# A minibinder against an RHS repeat protein

A phenylalanine on the strands of the target, an RHS repeat domain-containing protein from Bacillota, marks a nonpolar patch bordered by a lysine and an arginine.

Target sequence: MYDDDNRLIEVKNASGATIASFTYDQLGRRISKTTSNGTIYYHYDGDSNQVLYETDANNNIVAEYTWDVHDRPVTMTRNGTTYYYYVNGHGDVTALTDANGNVVA

Starting binder sequence: SLLTLEQIIDIVMDVYEETYIKEGYYLSPDTYIDKTVTANGQTLLLRFFGDGRMIFRVEDSDDPYVAERQ

The predicted pose of the binder on its target:
Amino acid sequence: MYDDDNRLIEVKNASGATIASFTYDQLGRRISKTTSNGTIYYHYDGDSNQVLYETDANNNIVAEYTWDVHDRPVTMTRNGTTYYYYVNGHGDVTALTDANGNVVA
Amino acid sequence: SLLTLEQIIDIVMDVYEETYIKEGYYLSPDTYIDKTVTANGQTLLLRFFGDGRMIFRVEDSDDPYVAERQ
Repeated sequence: MYDDDNRLIEVKNASGATIASFTYDQLGRRISKTTSNGTIYYHYDGDSNQVLYETDANNNIVAEYTWDVHDRPVTMTRNGTTYYYYVNGHGDVTALTDANGNVVA
Repeated sequence: SLLTLEQIIDIVMDVYEETYIKEGYYLSPDTYIDKTVTANGQTLLLRFFGDGRMIFRVEDSDDPYVAERQ
């Protein structure tokens, strides 16, 4: 169960102005982020922590994710470009690569 | 290729959630821990306070940001 006391709801700059804010569902999962670039919504696979896709405020898909049967991330697709996750034997994400295997993150 | 502010926010929120939500890390209210994250050749300096605040900045910037909980 998610502890409500540990949910961050906003980010402020040095002048005290809010530059990002977040909303959460009853499971404690982050469901929206609002910045000066607009609002992004996170869409999960049932009650899991697996984000399937992100949309903007006009319901346009801006990111898509795939997951394996062990709940590990496999791909992320943004703007038509697919990136691949590398996960070690302990389940930790260690790299994100492009389709040619070049590390991008 | 420098990270945008929105990208930095995504990174720091993920690190916070991994530390406190997924791993269940506990920190007494009067203490803090520091973390660093390197991405795209930039170093992000994060300070997690036990009272539910996080302060972060890019190492080469004087502009701190504060993330707060309910």

The 70-residue binder lays its first helix across this patch. Binder Ile9 and Met13 cover target Ile19, Ala20 and Phe22, while binder Glu6, Asp10, Asp14 and Glu17 form salt bridges with target Lys33 and Arg30. The binder's fourth strand pairs with the backbone of target Ile9, Glu10 and Lys12.

All structures and outcomes here are computed predictions, and none is a laboratory measurement. Each candidate is compared with the parent sequence, the best design up to that point. Mutations are always in the binder, and target residues are marked as such.

## The acidic face of the helix and the loops

Under the Glu6 to Asp and Glu23 to Gly mutations, interaction with the target is predicted to be strongly disfavoured. In the parent sequence, Glu6 forms a salt bridge with target Lys33 and a hydrogen bond with target Asn37, whereas Glu23 has no consistent partner. The shorter aspartate may not reach as well, but the candidate cannot be placed reliably on the target, and it is dropped.

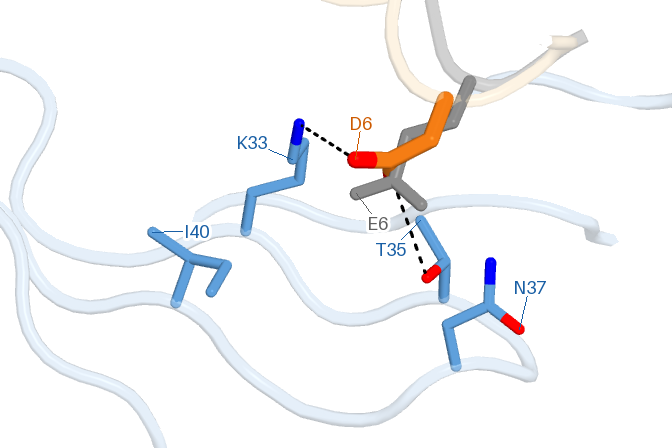
Glu6 to Asp, with the old side chain in grey, the new one in orange, and target Lys33, Thr35, Asn37 and Ile40 in blue. In every panel, a dashed line is a polar contact in that particular model; some don't hold up in repeat predictions, and the text doesn't count them.

The candidate with Gly24 to Lys, Thr31 to Ser and Pro64 to Tyr shows improved predicted binding and becomes the parent sequence. Lys24 gains a salt bridge with target Asp3, Ser31 stays off the interface, and Tyr64 keeps proline's packing and backbone hydrogen bond with target Ala14. Elsewhere, Arg69 gains a salt bridge with target Asp5, while Tyr16 and Arg69 lose hydrogen bonds to target Asn6. The added charge pairing may explain the gain, although no mutation is tested alone.

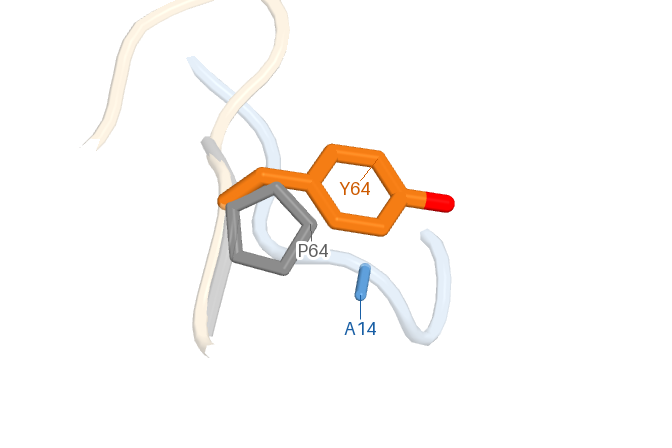
Pro64 to Tyr beside target Ala14.

## The strands and the helix alongside them

In the modelling, Ile21 to Lys, Phe56 to Leu and Glu68 to Lys together appear to compromise binding, and they are not kept. Lys68 turns a like-charge approach to target Glu10 into a salt bridge, but gives up the bridge to target Lys12. Position 21 loses contact with target Asn6, position 56 with target Val11, and Asp14 no longer pairs with target Arg30. These losses plausibly outweigh the gains.

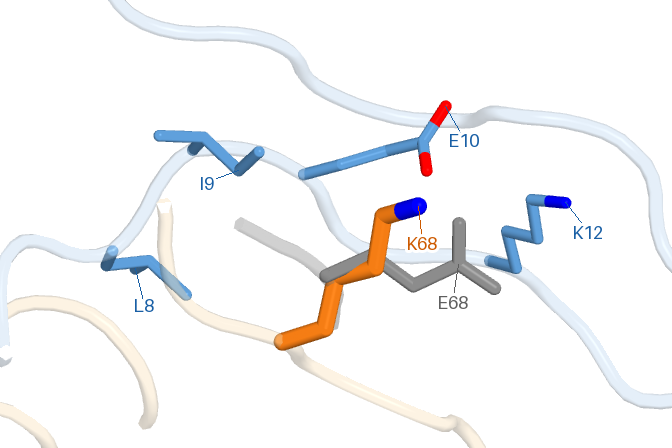
Glu68 to Lys with target Leu8, Ile9, Glu10 and Lys12.

With Glu6 to Ile, Lys24 to Leu and Phe56 to Ile, interaction is expected to be strongly disfavoured, and no dependable binding geometry emerges. Nonpolar side chains cannot reproduce the salt bridges from Glu6 to target Lys33 and from Lys24 to target Asp3. Isoleucine may also cover target Val11 less well than the aromatic ring does.

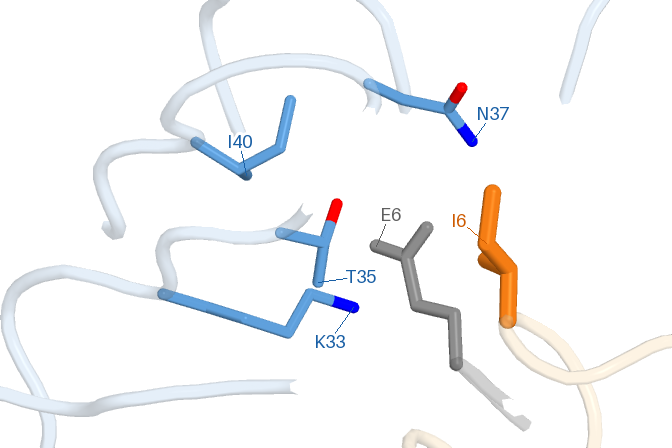
Glu6 to Ile with target Lys33, Thr35, Asn37 and Ile40.

The Glu6 to Lys and Lys24 to Glu candidate shows greatly reduced predicted binding. Both mutations reverse a paired charge, which in the parent geometry would set lysine against target Lys33 and glutamate against target Asp3. Repulsion is a reasonable inference, though the modelled complex is too uncertain to show it.

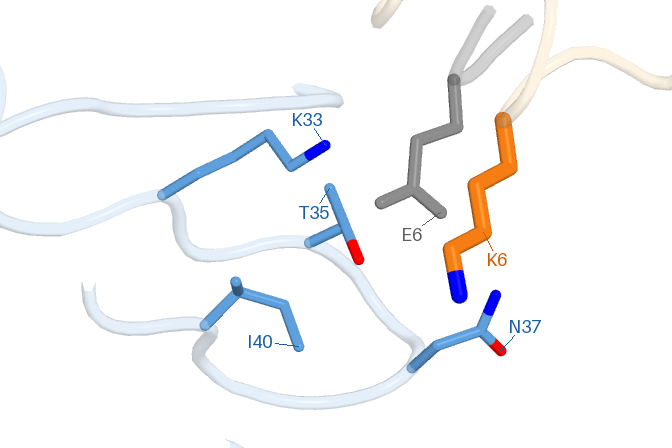
Glu6 to Lys near target Lys33, Thr35, Asn37 and Ile40.

## Along the length of the helix

Ile9 to Val with Asp10 to Leu appears to compromise predicted binding severely, leaving the binder without a well-defined placement. In the parent sequence, binder Ile9 rests on target Ile19, Ala20 and Phe22, and Asp10 pairs with target Lys33. Valine offers less nonpolar surface and leucine has no charge, so either could be responsible.

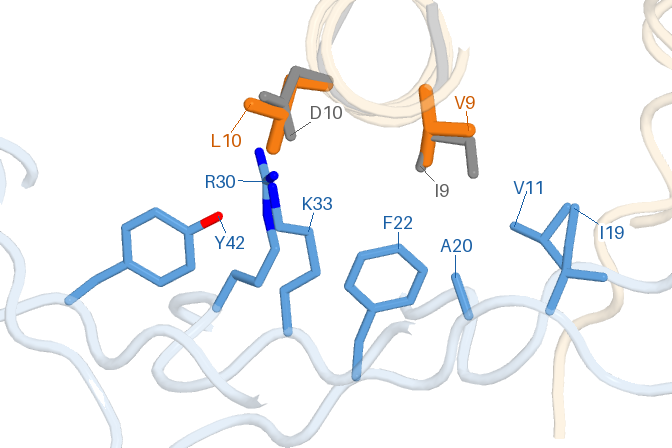
Ile9 to Val and Asp10 to Leu, overlaid on the parent pose, with target Val11, Ile19, Ala20, Phe22, Arg30, Lys33 and Tyr42.

Under Glu6 to Asp and Thr19 to Val, the computed interaction is strongly disfavoured. Asp6 only grazes target Lys33, Thr35 and Asn37, all of which glutamate engages, while position 19 is off the interface before and after. Binder Ile9 also loses target Ile19, Tyr16 loses target Asn6, and Arg69 loses its salt bridge with target Asp5. In this parent sequence, charge without reach seems insufficient at position 6.

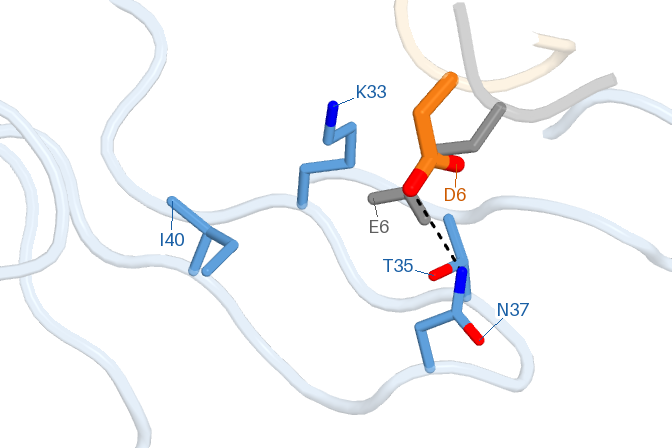
Glu6 to Asp beside target Lys33, Thr35, Asn37 and Ile40.

The Glu17 to Trp and Met54 to Trp candidate shows much weaker modelled binding and yields no trustworthy complex. Glu17 supplies a salt bridge to target Arg30 in the parent sequence, and Met54 just brushes target Leu8. The mutations remove that charge and add large rings that may not fit.

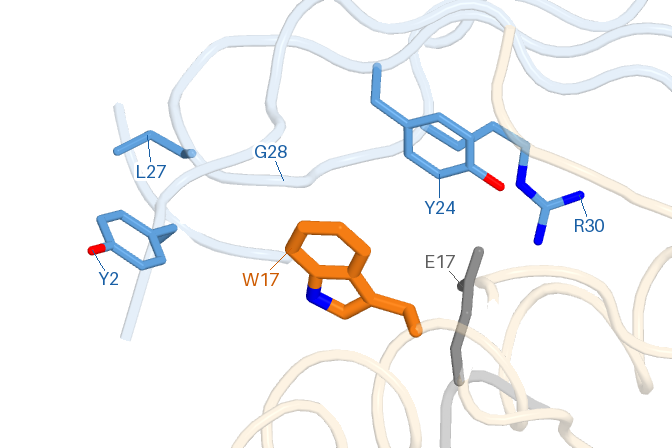
Glu17 to Trp with target Tyr2, Tyr24, Leu27, Gly28 and Arg30.

Together, Tyr16 to Ser, Lys24 to Arg and Arg69 to Met appear to weaken predicted binding greatly. In the parent sequence, Tyr16 lies against target Asn6 and Leu8, and Arg69 engages both the backbone and the charge of target Asp5. Arginine preserves the charge at position 24, so the lost ring at 16 and lost charge at 69 are likelier causes, but the new contacts are unresolved.

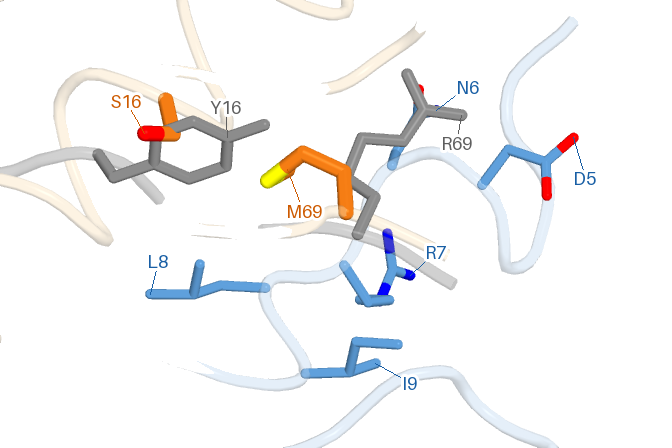
Arg69 to Met and Tyr16 to Ser with target Asp5, Asn6, Arg7, Leu8 and Ile9.

With Glu6 to Asp and Asp51 to Asn, interaction is predicted to be strongly disfavoured. Loop position 51 has no stable target contact in either form. Asp6 again scarcely reaches target Lys33, Thr35 and Asn37, and binder Ile9 again leaves target Ile19. The recurrence alongside a different second mutation points to the shortened side chain.

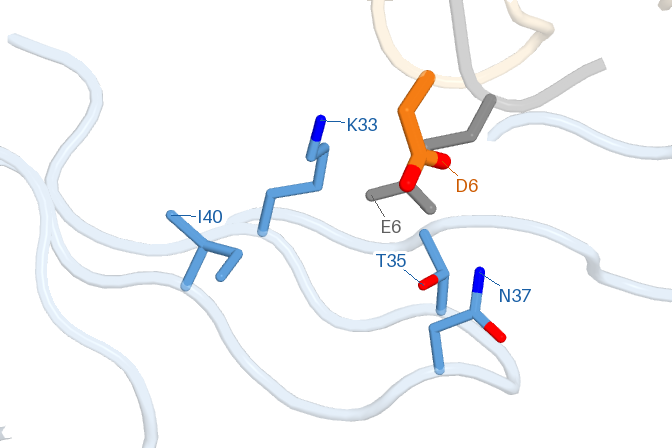
Glu6 to Asp with target Lys33, Thr35, Asn37 and Ile40 nearby.

## The middle of the helix and the following loop

The Asp14 to Pro and Tyr25 to Arg candidate shows improved predicted binding and becomes the parent sequence. Pro14 gives up a salt bridge with target Arg30, and position 25 has no lasting contact before or after, so the mutated residues' own contacts do not explain the gain.

The surrounding interface does shift. Binder Ile9 gains target Val11, Tyr16 moves from target Asn6 to target Ile9, and Glu17 gains a hydrogen bond to target Tyr24. Met13 leaves target Leu8, and Glu6 leaves target Lys33 while retaining target Asn37. Proline often bends a helix, and here it may reseat the helix on the target, although its effect is not separated from that of Arg25.

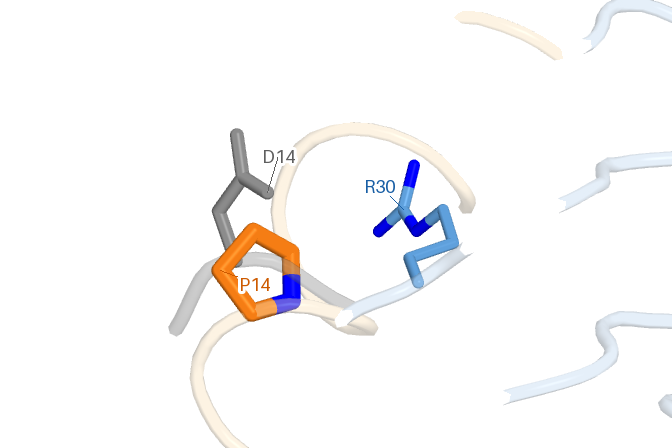
Asp14 to Pro beside target Arg30.

Glu23 to Gly, Tyr26 to Asp and Leu27 to Asp together appear to be about neutral for predicted binding, and the parent sequence is retained. None of these positions, at the end of the helix and in the next loop, holds a steady contact before or after, which probably accounts for the tolerance. Ile21 gains contact with target Ile9 without evident benefit.

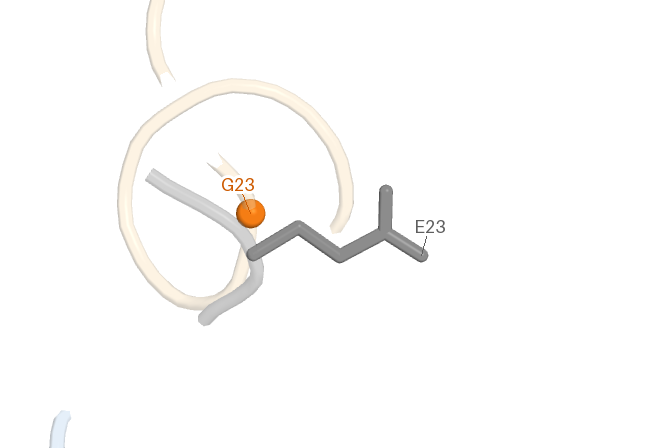
Glu23 to Gly, with no target residue close enough to be drawn.

## Aromatic contacts around the paired strand

Under Phe56 to Ser and Tyr64 to Ser, interaction is expected to be strongly disfavoured, and the binder has no reliable placement. The parent rings rest on target Val11 and Ala14, respectively. Serine could still make the backbone hydrogen bond at position 64, so lost nonpolar packing is the more plausible cause.

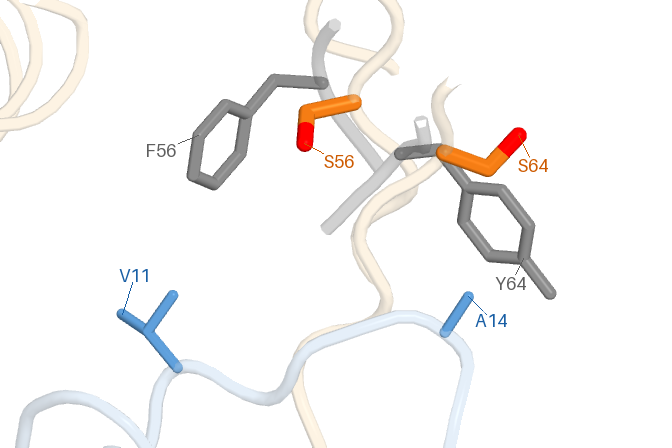
Tyr64 to Ser and Phe56 to Ser, overlaid on the parent pose, with target Val11 and Ala14.

The candidate with Ile21 to Met, Tyr64 to Ser and Tyr65 to Asn shows sharply reduced predicted binding. In the parent sequence, Ile21 meets target Tyr24 and Gly28, while the adjacent tyrosines cover target Asn13, Ala14 and Ile19. Small polar residues would probably leave that surface exposed, but the geometry is too uncertain to apportion the loss.

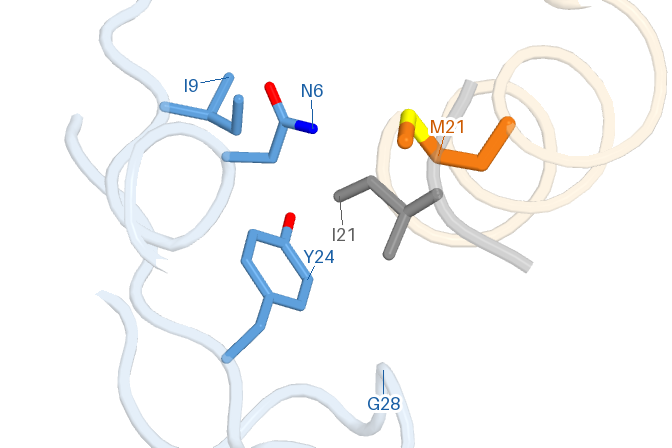
Ile21 to Met, overlaid on the parent pose, with target Asn6, Ile9, Tyr24 and Gly28.

## The polar margins of the interface

Glu6 to Lys, Glu17 to Leu and Ala67 to Met together appear to compromise modelled binding severely. Leu17 lies against target Ile9 and Tyr24, and Met67 firms up a marginal contact with target Ile9 and Val11. However, position 17 loses its hydrogen bond to target Tyr24 and its salt bridge with target Arg30, position 6 loses its hydrogen bond to target Asn37, and Asp10 separates from target Lys33. Extra nonpolar contact seems a poor substitute for these polar interactions.

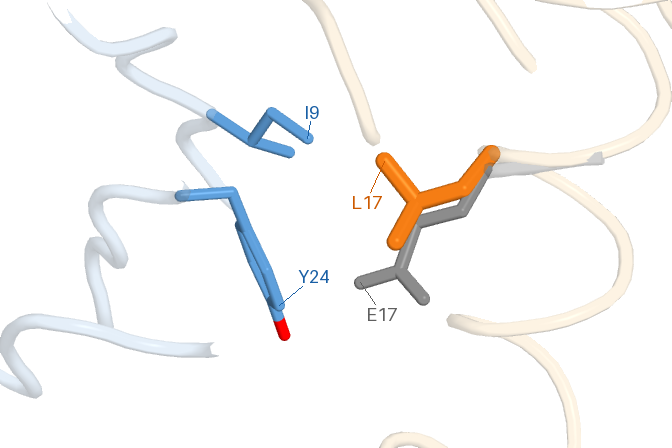
Glu17 to Leu, with the parent binder overlaid on the new pose, beside target Ile9 and Tyr24.

With Glu6 to Asp and Phe49 to His, interaction is predicted to be essentially unaffected, and neither mutation is kept. Asp6 loses the hydrogen bond to target Asn37, Gln70 loses one to target Glu10, and position 49 in the second strand stays off the interface. Shortening residue 6 may cost less now because Glu6 no longer pairs with target Lys33 in the parent sequence.

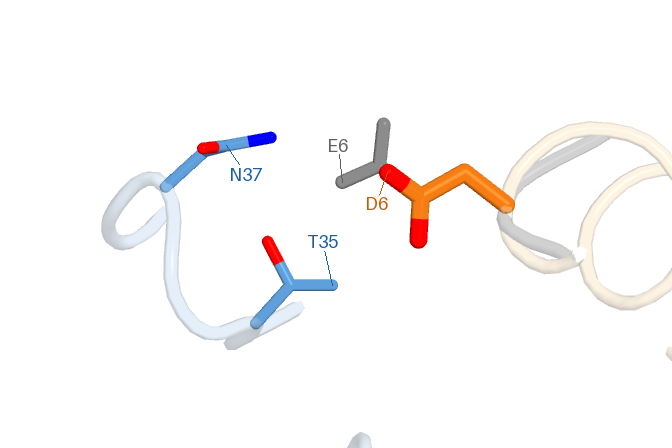
Glu6 to Asp beside target Thr35 and Asn37.

The Ile21 to Val, Phe56 to Leu and Glu68 to Gln candidate shows greatly reduced predicted binding, with no credible bound arrangement. The first two mutations shrink side chains that rest on target Tyr24, Gly28 and Val11, and the third removes the charge paired with target Lys12. Any of them may contribute.

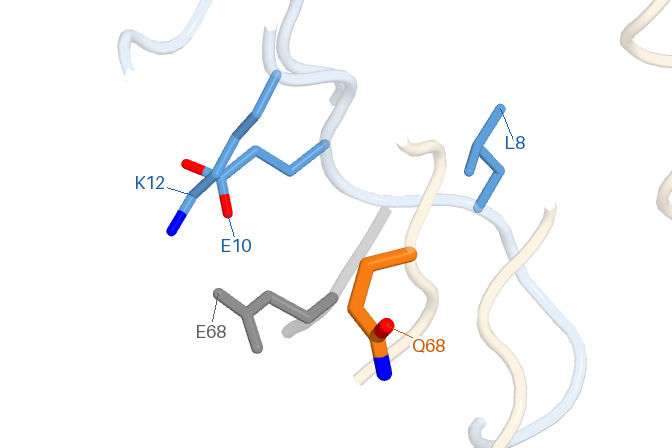
Glu68 to Gln with target Leu8, Glu10 and Lys12.

Glu6 to Asp with Tyr26 to Asp appears to be about neutral for computed binding, and the parent sequence stands. Here Asp6 retains the hydrogen bond to target Asn37, while position 26 remains without a partner. Binder Lys24 approaches the like charge of target Arg7 at no evident cost. The result again suggests that this parent sequence accepts either acid at position 6.

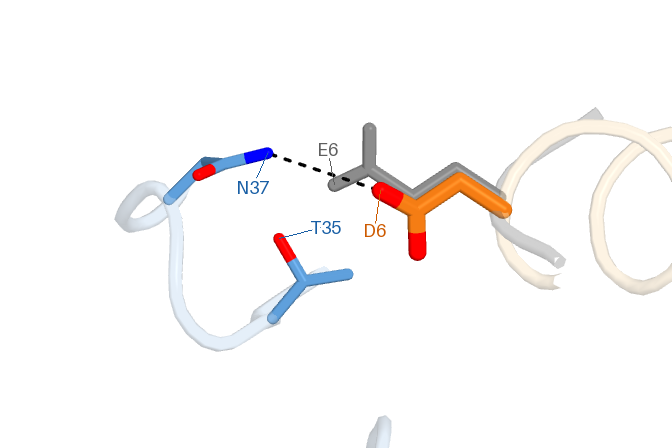
Glu6 to Asp with target Thr35 and Asn37 nearby.

## The whole interface

The best design carries Asp14 to Pro, Gly24 to Lys, Tyr25 to Arg, Thr31 to Ser and Pro64 to Tyr. Its predicted binding is far better than that of the starting design, and its interface is modelled with confidence.

Final binder sequence: SLLTLEQIIDIVMPVYEETYIKEKRYLSPDSYIDKTVTANGQTLLLRFFGDGRMIFRVEDSDDYYVAERQ

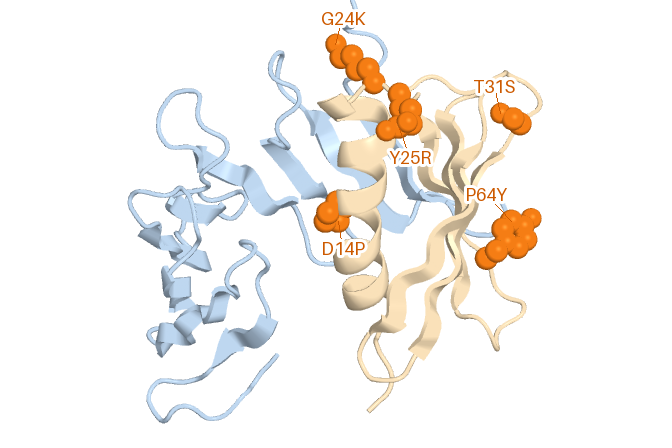
The final complex, with the target in pale blue, the binder in pale orange and the side chains that differ from the start as orange spheres.

The predictions favour a nonpolar helix face over the target's strands. Binder Leu5, Ile9 and Met13 cover the patch formed by target Val11, Ile19, Ala20 and Phe22, while Tyr16 meets target Ile9 and Ile21 meets target Tyr24 and Gly28. Along the margin they favour acids: Asp10 for target Lys33, Glu17 for target Arg30 and Tyr24, and Glu6 for target Asn37. Aspartate at position 6 is tolerated only once Pro14 and Arg25 are present.

Beside the helix, the favoured design pairs the backbone of binder positions 64, 66, 68 and 70 with target Ala14, Lys12, Glu10 and Leu8, respectively, and Glu68 adds a salt bridge with target Lys12. Aromatic side chains at 56, 64 and 65 cover target Val11, Ala14, Asn13 and Ile19. Binder positions 23, 26, 27 and 49 accept the mutations tried in the final design.

The predictions disfavour candidates that remove or reverse the charges at binder positions 6, 10, 17 and 68, or that shrink the packing side chains, including every candidate that replaces Phe56. Not every salt bridge is needed, since the one from Asp14 is lost in an improved candidate. Because the mutations all come in combinations, these preferences are firmer for groups of contacts than for any single residue.